# Side-chain changes in an antibody Fv against a Fur family regulator

The target is a Fur family transcriptional regulator from Galactobacillus timonensis, possibly a single domain of it: RTMKSSKYKQQILHYFEEAKDQRFSASRIYQQMQNDQININLVTVYRNLEKLCEENALIKTMDITGEEALYQYARKDHACMNHIHLYCRRCGRIIHLSDSEMQDLSSFLIKTHGFHLECAHSMLVGLCETCAKEEGEIK

The starting Fv, numbered sequentially along its heavy (H:) and light (L:) chains, is: VH: DVQLQESGPGLVKPSQSLSLTCTVTGYPIGSEDNLNWIRQFPGNKLEWMGYIGQDGKTAYNPSLKSRISITRDTSKNQFFLQLNSVTTEDTATYYCAIEIRTDEYWGQGTLVTVSA VL: DIVLTQSPTIMSVSPGEKVTLTCSASSSDDFAEMYWYQQKPGSSPKVWIYSDSTLASGVPARFSGSGSGTSYSLTISSMEAEDAASYFCLQDLDNIYTFGGGTKLELK

Backbone model:
């Protein structure tokens, strides 16, 4: 089966639509496209990811080390710029706080420290419940 | 700043091979970068010749595929063009260019004349 | 074999006027991606627009790119003196890049 490399943006978006709670690097998207026999070069993957971010279809963040850009589907049902994300360092899952949880956290930090969170630049790193059990962090 | 400089003979005889070097400064070339050669003919027509990119994969202009080879040496921060069996129609200004993520940088070009 | 046609070869435009440069591909492919390059005399080409419509870093907002199928364009909303240059389209299809013949844009 031969597949022409072609309108890459839509195929790349499809991978994110299938895994809306996960973040992927450009290299991982490149590898997935190679596995699907789509002949694309990595530079073209980067360019299409940036175009999707410009169109607000994806959100770009940096990993915890600051070394690598990671991309995630921009979910409309809670894509508020004022929400911080919880990131599981083991499985890569993104957990979204509810509006009330975010309000409570933000209010607490303002009241106790005068600190104003910038959600687009902030992420909390830890373990989701499943990964925490697997590492023995909780019962 | 990323800078590229083409080097090699400015005059090549017909039927011989054209060999050019691109030296990159200000950026260590990596496995993820696309390393391109482009030429511009008298009359200003541009032709993309090919690149070497991720995992050493190459892509070449079909018009040149039997005659072209692009290679790299990351320890010297250089990449290379070899074009075999040249004719006077290969006379052009030759550019190297690097694609780094979404950015693109070009050398200033070097004129190569193919003449007896 | 893909041929990209840019016409006219030379275009003269007064300052402040809207400019539209066109690039026509010999065949349609919904999966081809188009690029535009600017080149001034004595300089190497610079990528100006990539992925059909995305402006390269530092490109003024008066530039835009559009198109689909076989017909693509680069638009300057209001001509400035510094915009006088040659413009080349390029198609990326299957990792093979093809340049158009170019249009020289002159200030009238």
């Amino acid at each position: 089966r031969t597949m022409k490399s072609s309108k890459y943006k839509q195929q790349i978006l499809h991978y994110f639509e299938e895994a809306k709670d996960q973040r992927f690097s450009a290299s991982r998207i490149y590898q997935q496209m190679q596995n699907d026999q789509i002949n694309i070069n990595l530079v073209t993957v980067y360019r299409n990811l940036e175009k999707l971010c410009e169109e607000n279809a994806l959100i770009k963040t940096m990993d915890i080390t600051g070394e690598e850009a990671l991309y995630q589907y921009a979910r409309k049902d809670h894509a508020c710029m004022n929400h911080i994300h919880l990131y599981c360092r083991r499985c890569g899952r993104i957990i979204h706080l509810s509006d009330s949880e975010m309000q409570d956290l933000s209010s607490f930090l303002i009241k106790t420290h005068g600190f104003h969170l910038e959600c687009a630049h902030s992420m909390l790193v830890g373990l989701c419940e499943t990964c925490a059990k697997e590492e023995g962090e909780i019962k | 700043d990323v800078q590229l400089q083409e080097s090699g003979p400015g005059l090549v005889k017909p039927s011989q091979s054209l060999s050019l070097t691109c030296t990159v400064t200000g950026y260590p070339i990596g496995s993820e970068d696309n390393l391109n050669w482009i030429r511009q003919f008298p009359g200003n027509k541009l032709e993309w010749m090919g690149y070497i990119g991720q995992d050493g994969k190459t892509a070449y202009n079909p018009s040149l595929k039997s005659r072209i080879s692009i290679t790299r040496d990351t320890s010297k921060n250089q990449f290379f063009l070899q074009l075999n069996s040249v004719t006077t129609e290969d006379t052009a200004t030759y550019y190297c260019a690097i694609e780094i993520r979404t950015d693109e940088y070009w050398g200033q070009g070097t004129l190569v004349t193919v003449s007896a | 074999d893909i041929v990209l046609t840019q016409s006219p070869t030379i275009m003269s435009v007064s300052p402040g006027e809207k400019v539209t440069l066109t690039c026509s591909a010999s065949s349609s492919d919904d999966f081809a991606e188009m690029y535009w390059y600017q080149q001034k005399p004595g300089s190497s080409p610079k990528v100006w627009i990539y992925s059909d419509s995305t402006l390269a870093s530092g490109v003024p907002a008066r530039f835009s790119g559009s198109g689909s199928g076989t017909s693509y364009s680069l638009t300057i909303s209001s001509m400035e003196a510094e915009d006088a240059a040659s413009y080349f389209c390029l198609q990326d299809l299957d990792n093979i890049y093809t340049f158009g013949g170019g249009t020289k844009l002159e200030l009238k």

All structures and binding changes described here are computational predictions, not experimental observations.

## H:T102I

H:Thr102, in CDR-H3, rests against Tyr46, Arg47 and Glu50 on a target helix (target residues carry no prefix). Changing it to isoleucine has a neutral predicted influence on binding. H:Ile102 meets the same residues, and its backbone hydrogen-bonds to Arg47. Both side chains are beta-branched, so they probably fill the site similarly. The starting design remains the template.

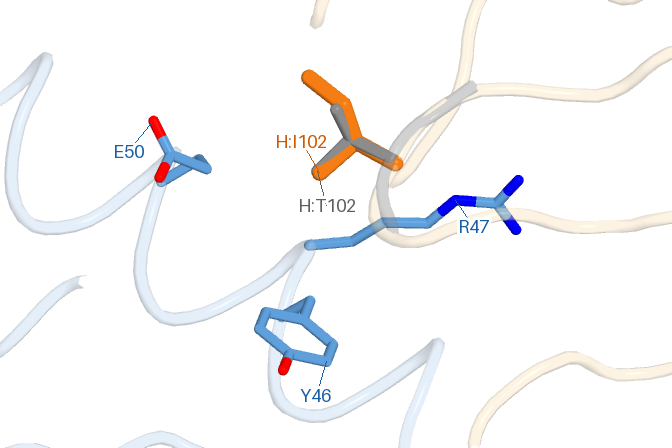
H:T102I beside Tyr46, Arg47 and Glu50, with the old side chain in gray, the new one in orange and target residues in blue. Throughout, dashed lines are the polar contacts of just the one model drawn; the description keeps to bonds found in a majority of the models.

## L:F31Q/L:E33R

In CDR-L1, L:Phe31 lies against Lys7 and L:Glu33 hydrogen-bonds to Asn48. Versus the template, the L:F31Q/L:E33R variant is predicted to be a far weaker binder. It cannot be placed reliably on the target, so its contacts are unknown. Losing an aromatic ring and introducing positive charge near a lysine-rich stretch could both hurt, but their effects cannot be separated. Neither change is kept.

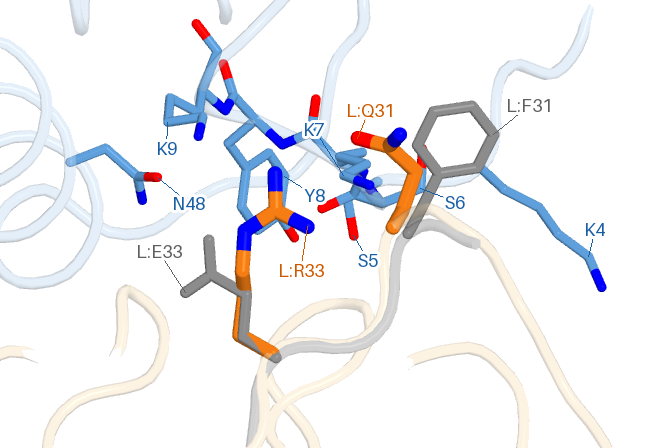
L:F31Q/L:E33R laid onto the template's pose, near target residues Lys4 to Lys9 and Asn48.

## L:T54H

L:Thr54, in CDR-L2, hydrogen-bonds to Glu54 of the target. Histidine here is expected to leave binding about as it is. L:His54 preserves the bond and leans on Lys51 and Glu54, while L:Asn95 loses touch with Ile40. Either polar side chain apparently serves the carboxylate, and the template keeps threonine.

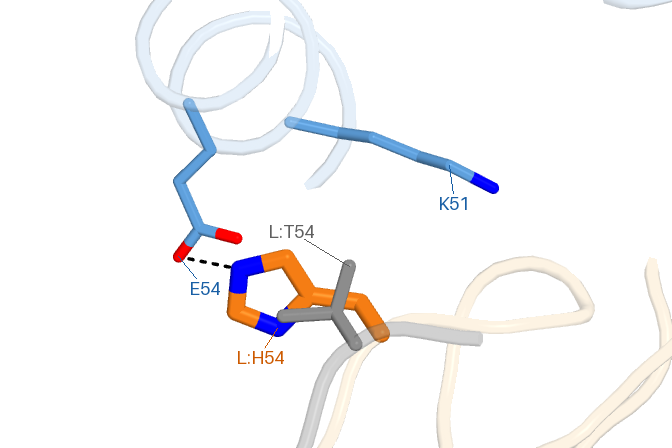
L:T54H with target residues Lys51 and Glu54.

## H:D55F

H:Asp55, in CDR-H2, has no persistent contact with the target. The H:D55F variant shows poorer predicted binding and is set aside. No dependable binding pose emerges, so contacts cannot explain the decline. Aspartate often stabilizes turns, and a large hydrophobic ring may disturb this loop.

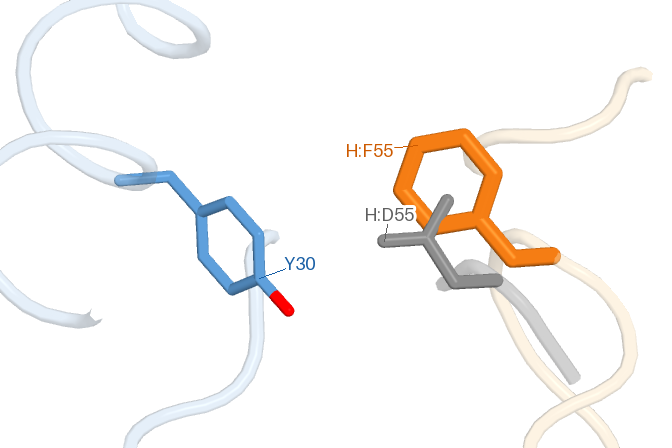
H:D55F near target residue Tyr30.

## H:R101Y/L:Y50W

H:Arg101, in CDR-H3, both packs against and hydrogen-bonds to Tyr46, while the framework residue L:Tyr50 lies against Arg47. With H:R101Y/L:Y50W, the modelled hold on the target is essentially unchanged.

H:Tyr101 sits against Tyr46 and Glu50 and hydrogen-bonds to Glu50, Lys60 and Tyr71. L:Trp50 still covers Arg47, as an aromatic ring readily can. Elsewhere, the H:Thr102 backbone bonds to Arg47 and H:Gln54 leaves Leu42. The new polar bonds may only repay the cost of displacing water, or the two changes may offset each other. The template stays.

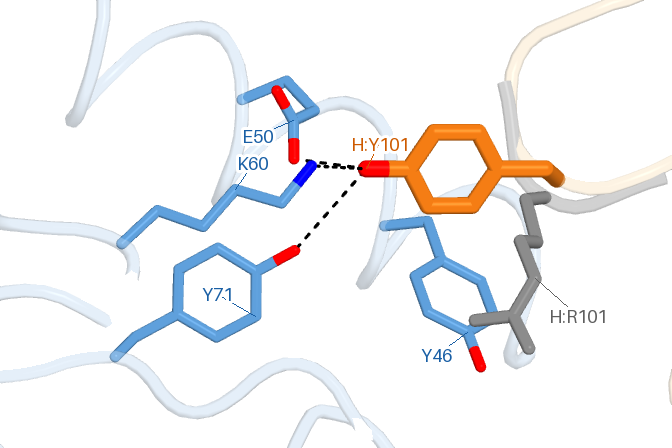
H:R101Y with target residues Tyr46, Glu50, Lys60 and Tyr71.

## H:Y51N

H:Tyr51, in CDR-H2, presses against Asn41 in a target loop and hydrogen-bonds to it. Shortening it to asparagine is predicted to be neutral for binding. H:Asn51 only grazes Asn41. The bonds from H:Asn34 to Asn41 and from H:Lys57 to Tyr30 disappear, as does the contact of L:Asn95 with Ile40, while L:Ser68 reaches Lys4. The contacts do not explain why so much loss is tolerated. The change is not adopted.

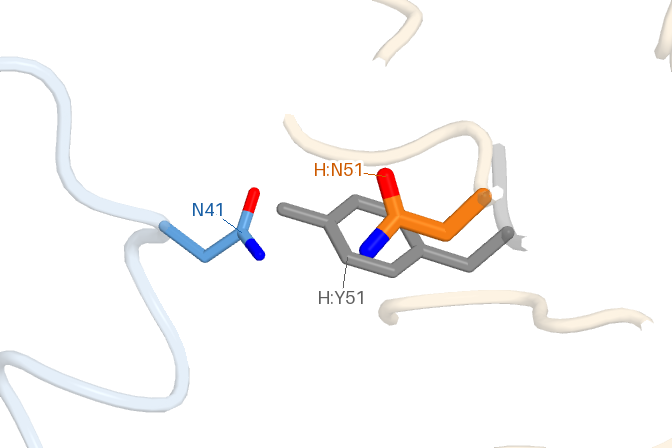
H:Y51N next to target residue Asn41.

## L:S51V

L:Ser51, in CDR-L2, has a backbone hydrogen bond with Lys51 of the target. Compared with the template, the L:S51V variant is predicted to be the stronger binder. L:Val51 nestles against Arg47 and Lys51, whose long hydrocarbon stems make good partners for a small nonpolar side chain. That packing is the likely source of the gain. The H:Thr102 backbone also bonds to Arg47, but this bond has already appeared in neutral variants. This variant becomes the template.

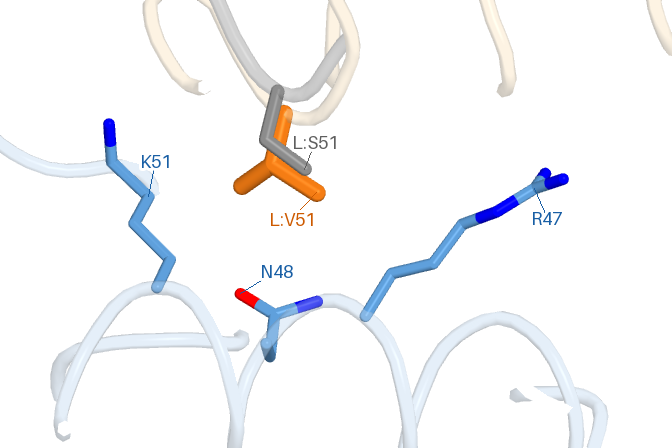
L:S51V with target residues Arg47, Asn48 and Lys51.

## H:R101V/L:N95L

In this template H:Arg101 rests on Tyr46. L:Asn95, in CDR-L3, touches Ile40 and hydrogen-bonds to Asn39 and Asn41, including the Asn41 backbone. The predicted effect of H:R101V/L:N95L is to weaken binding.

H:Val101 still meets Tyr46, and L:Leu95 lies against Asn39 and Ile40 without the hydrogen bonds. H:Asn34 and H:Lys57 lose their bonds to Asn41 and Tyr30, and H:Thr102 leaves Glu50. Leucine resembles asparagine in size but cannot satisfy this polar loop, which is a plausible cause, although the valine may share responsibility. Both changes are dropped.

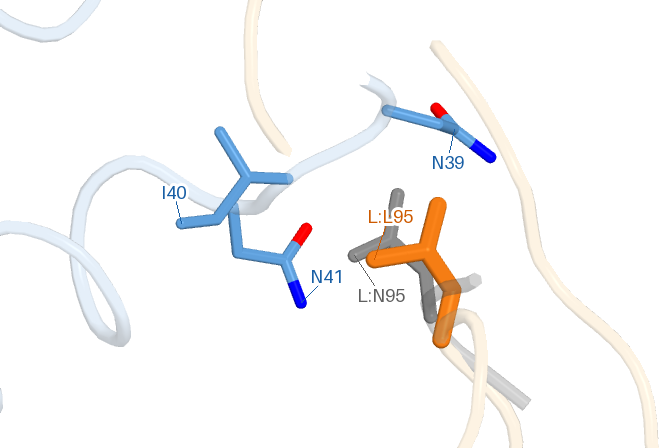
L:N95L against target residues Asn39, Ile40 and Asn41.

## L:D52E

L:Asp52, in CDR-L2, does not consistently reach the target. The L:D52E variant shows virtually unchanged computed binding. Glutamate finds no lasting partner either, while L:Glu33 loses a bond to Ser6 and L:Val51 slips off Lys51. Keeping the same charge at a position without contacts probably alters little. The template is retained.

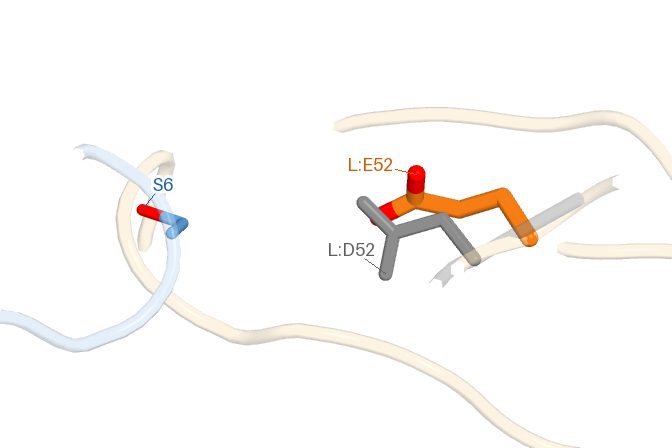
L:D52E near target residue Ser6.

## L:Y97W

L:Tyr97, in CDR-L3, hydrogen-bonds to Asn41. With tryptophan in its place, the predicted hold on the target loosens sharply. The variant has no trustworthy pose, so the reason is uncertain, but the broad, rigid indole may not fit where CDR-L3 meets the target. Tyrosine stays.

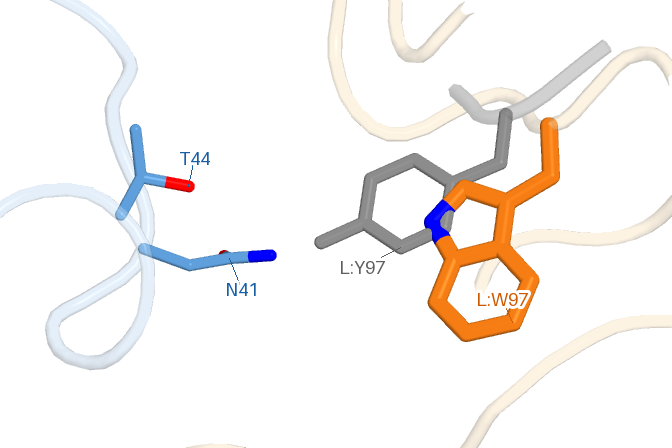
L:Y97W with target residues Asn41 and Thr44.

## L:F31W/L:D94S

L:Phe31 now contacts Lys7, Tyr8 and Ile38, while L:Asp94, in CDR-L3, just brushes Tyr8 and Asn39. Together, L:F31W/L:D94S is predicted to favor binding.

L:Trp31 and L:Ser94 keep the partners of the residues they replace. L:Glu33 gains packing against Ser6, and L:Asp30 gives up a salt bridge to Lys7. The larger ring may cover the nonpolar patch more fully, but removing a charge at the rim could also help, and neither change is tested alone. Both enter the template.

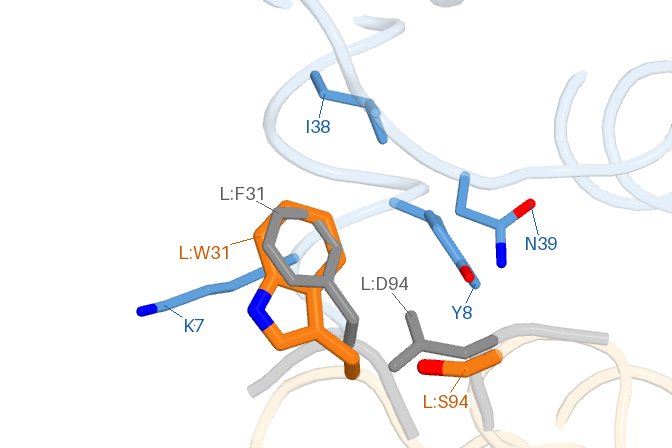
L:F31W/L:D94S with target residues Lys7, Tyr8, Ile38 and Asn39.

## L:Y97R

L:Tyr97 still hydrogen-bonds to Asn41 in the updated template. Against that template, the L:Y97R variant is expected to bind about equally well. L:Arg97 lacks the bond and brings its positive charge close to Arg47. L:Asp92 loses a bond to Thr44 and L:Glu33 its packing on Ser6, while L:Val51 gains a backbone bond with Lys51.

The tyrosine's hydrogen bond thus seems dispensable, and a flexible arginine may adapt where tryptophan cannot. The contacts leave unclear why the like charges cost so little. The template is unchanged.

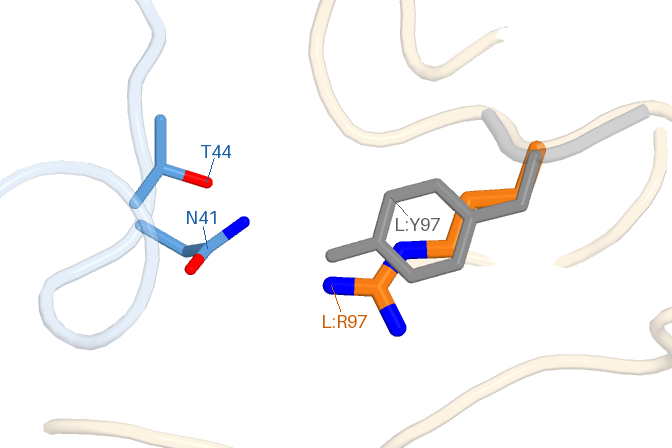
L:Y97R with target residues Asn41 and Thr44.

## H:A59Y

H:Ala59, in CDR-H2, makes no regular contact with the target. Tyrosine here is predicted to weaken binding. H:Tyr59 reaches Asn39 with a hydrogen bond, but H:Glu32 loses its bond to Ser27, and the packing of H:Tyr51 on Asn41 and of L:Asn95 on Ile40 lapses. The added bulk may crowd the target loop, since the lost contacts alone are not a convincing explanation. Alanine is kept.

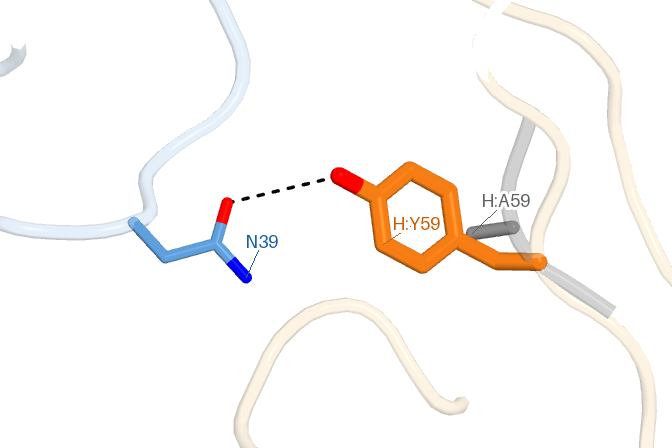
H:A59Y beside target residue Asn39.

## H:E99F

H:Glu99, in CDR-H3, touches Val43 and forms a salt bridge with Arg47. The H:E99F variant shows better predicted binding. H:Phe99 keeps the Val43 contact and gives up the salt bridge. H:Glu32 shifts from Ser27 to pack and bond with Tyr46, and H:Asp55 bonds to Tyr30 as H:Gln54 withdraws from it.

A hydrophobic ring probably suits Val43 better than a carboxylate that is costly to strip of water, especially since H:Glu104 still pairs with Arg47. The change is carried forward.

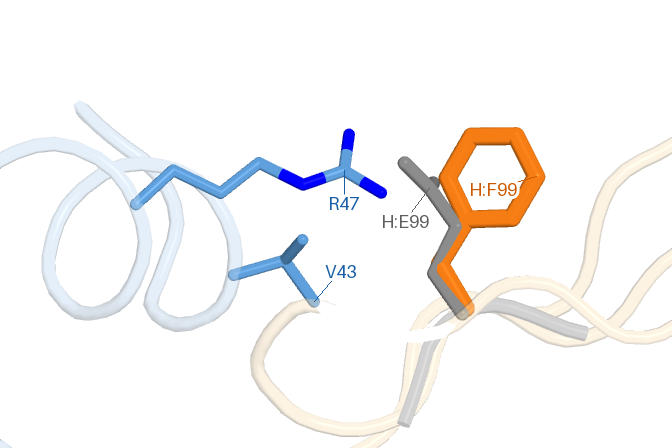
H:E99F with target residues Val43 and Arg47.

## The resulting design

The best design combines H:E99F with L:F31W/L:S51V/L:D94S. It is predicted to bind far better than the starting Fv, with moderate confidence in the modelled interface.

Its sequence is: VH: DVQLQESGPGLVKPSQSLSLTCTVTGYPIGSEDNLNWIRQFPGNKLEWMGYIGQDGKTAYNPSLKSRISITRDTSKNQFFLQLNSVTTEDTATYYCAIFIRTDEYWGQGTLVTVSA VL: DIVLTQSPTIMSVSPGEKVTLTCSASSSDDWAEMYWYQQKPGSSPKVWIYVDSTLASGVPARFSGSGSGTSYSLTISSMEAEDAASYFCLQDLSNIYTFGGGTKLELK

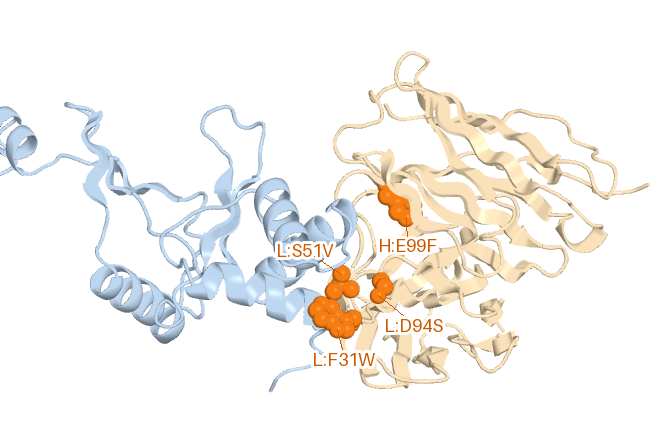
The whole final complex, with the target in pale blue, the binder in pale orange and side chains that differ from the start as orange spheres.

## What the target wants from a binder

The predictions favor nonpolar cover along the target helix bearing Val43, Tyr46, Arg47 and Lys51: phenylalanine at H:99 against Val43, and valine at L:51 against the arginine and lysine stems. Arg47 remains surrounded by aromatics at L:35 and L:50, the acidic H:Glu104, and H:102, where threonine or isoleucine serves. The Lys7, Tyr8 and Ile38 patch appears to suit a large aromatic at L:31, with tryptophan favored in combination with L:Ser94.

Polar partners are best retained at L:Asn95 for the Asn39 to Asn41 loop and at L:Glu33 for Ser6 and Asn48, although both are tested only in paired changes. H:51 and L:54 tolerate the alternatives tried, and L:97 accepts tyrosine or arginine.

The predictions disfavor tryptophan at L:97, the aromatics tried at H:55 and H:59, and the pairs L:F31Q/L:E33R and H:R101V/L:N95L. Extra hydrogen bonds alone do not reliably improve predicted binding, and a salt bridge can be worth trading for a better nonpolar fit.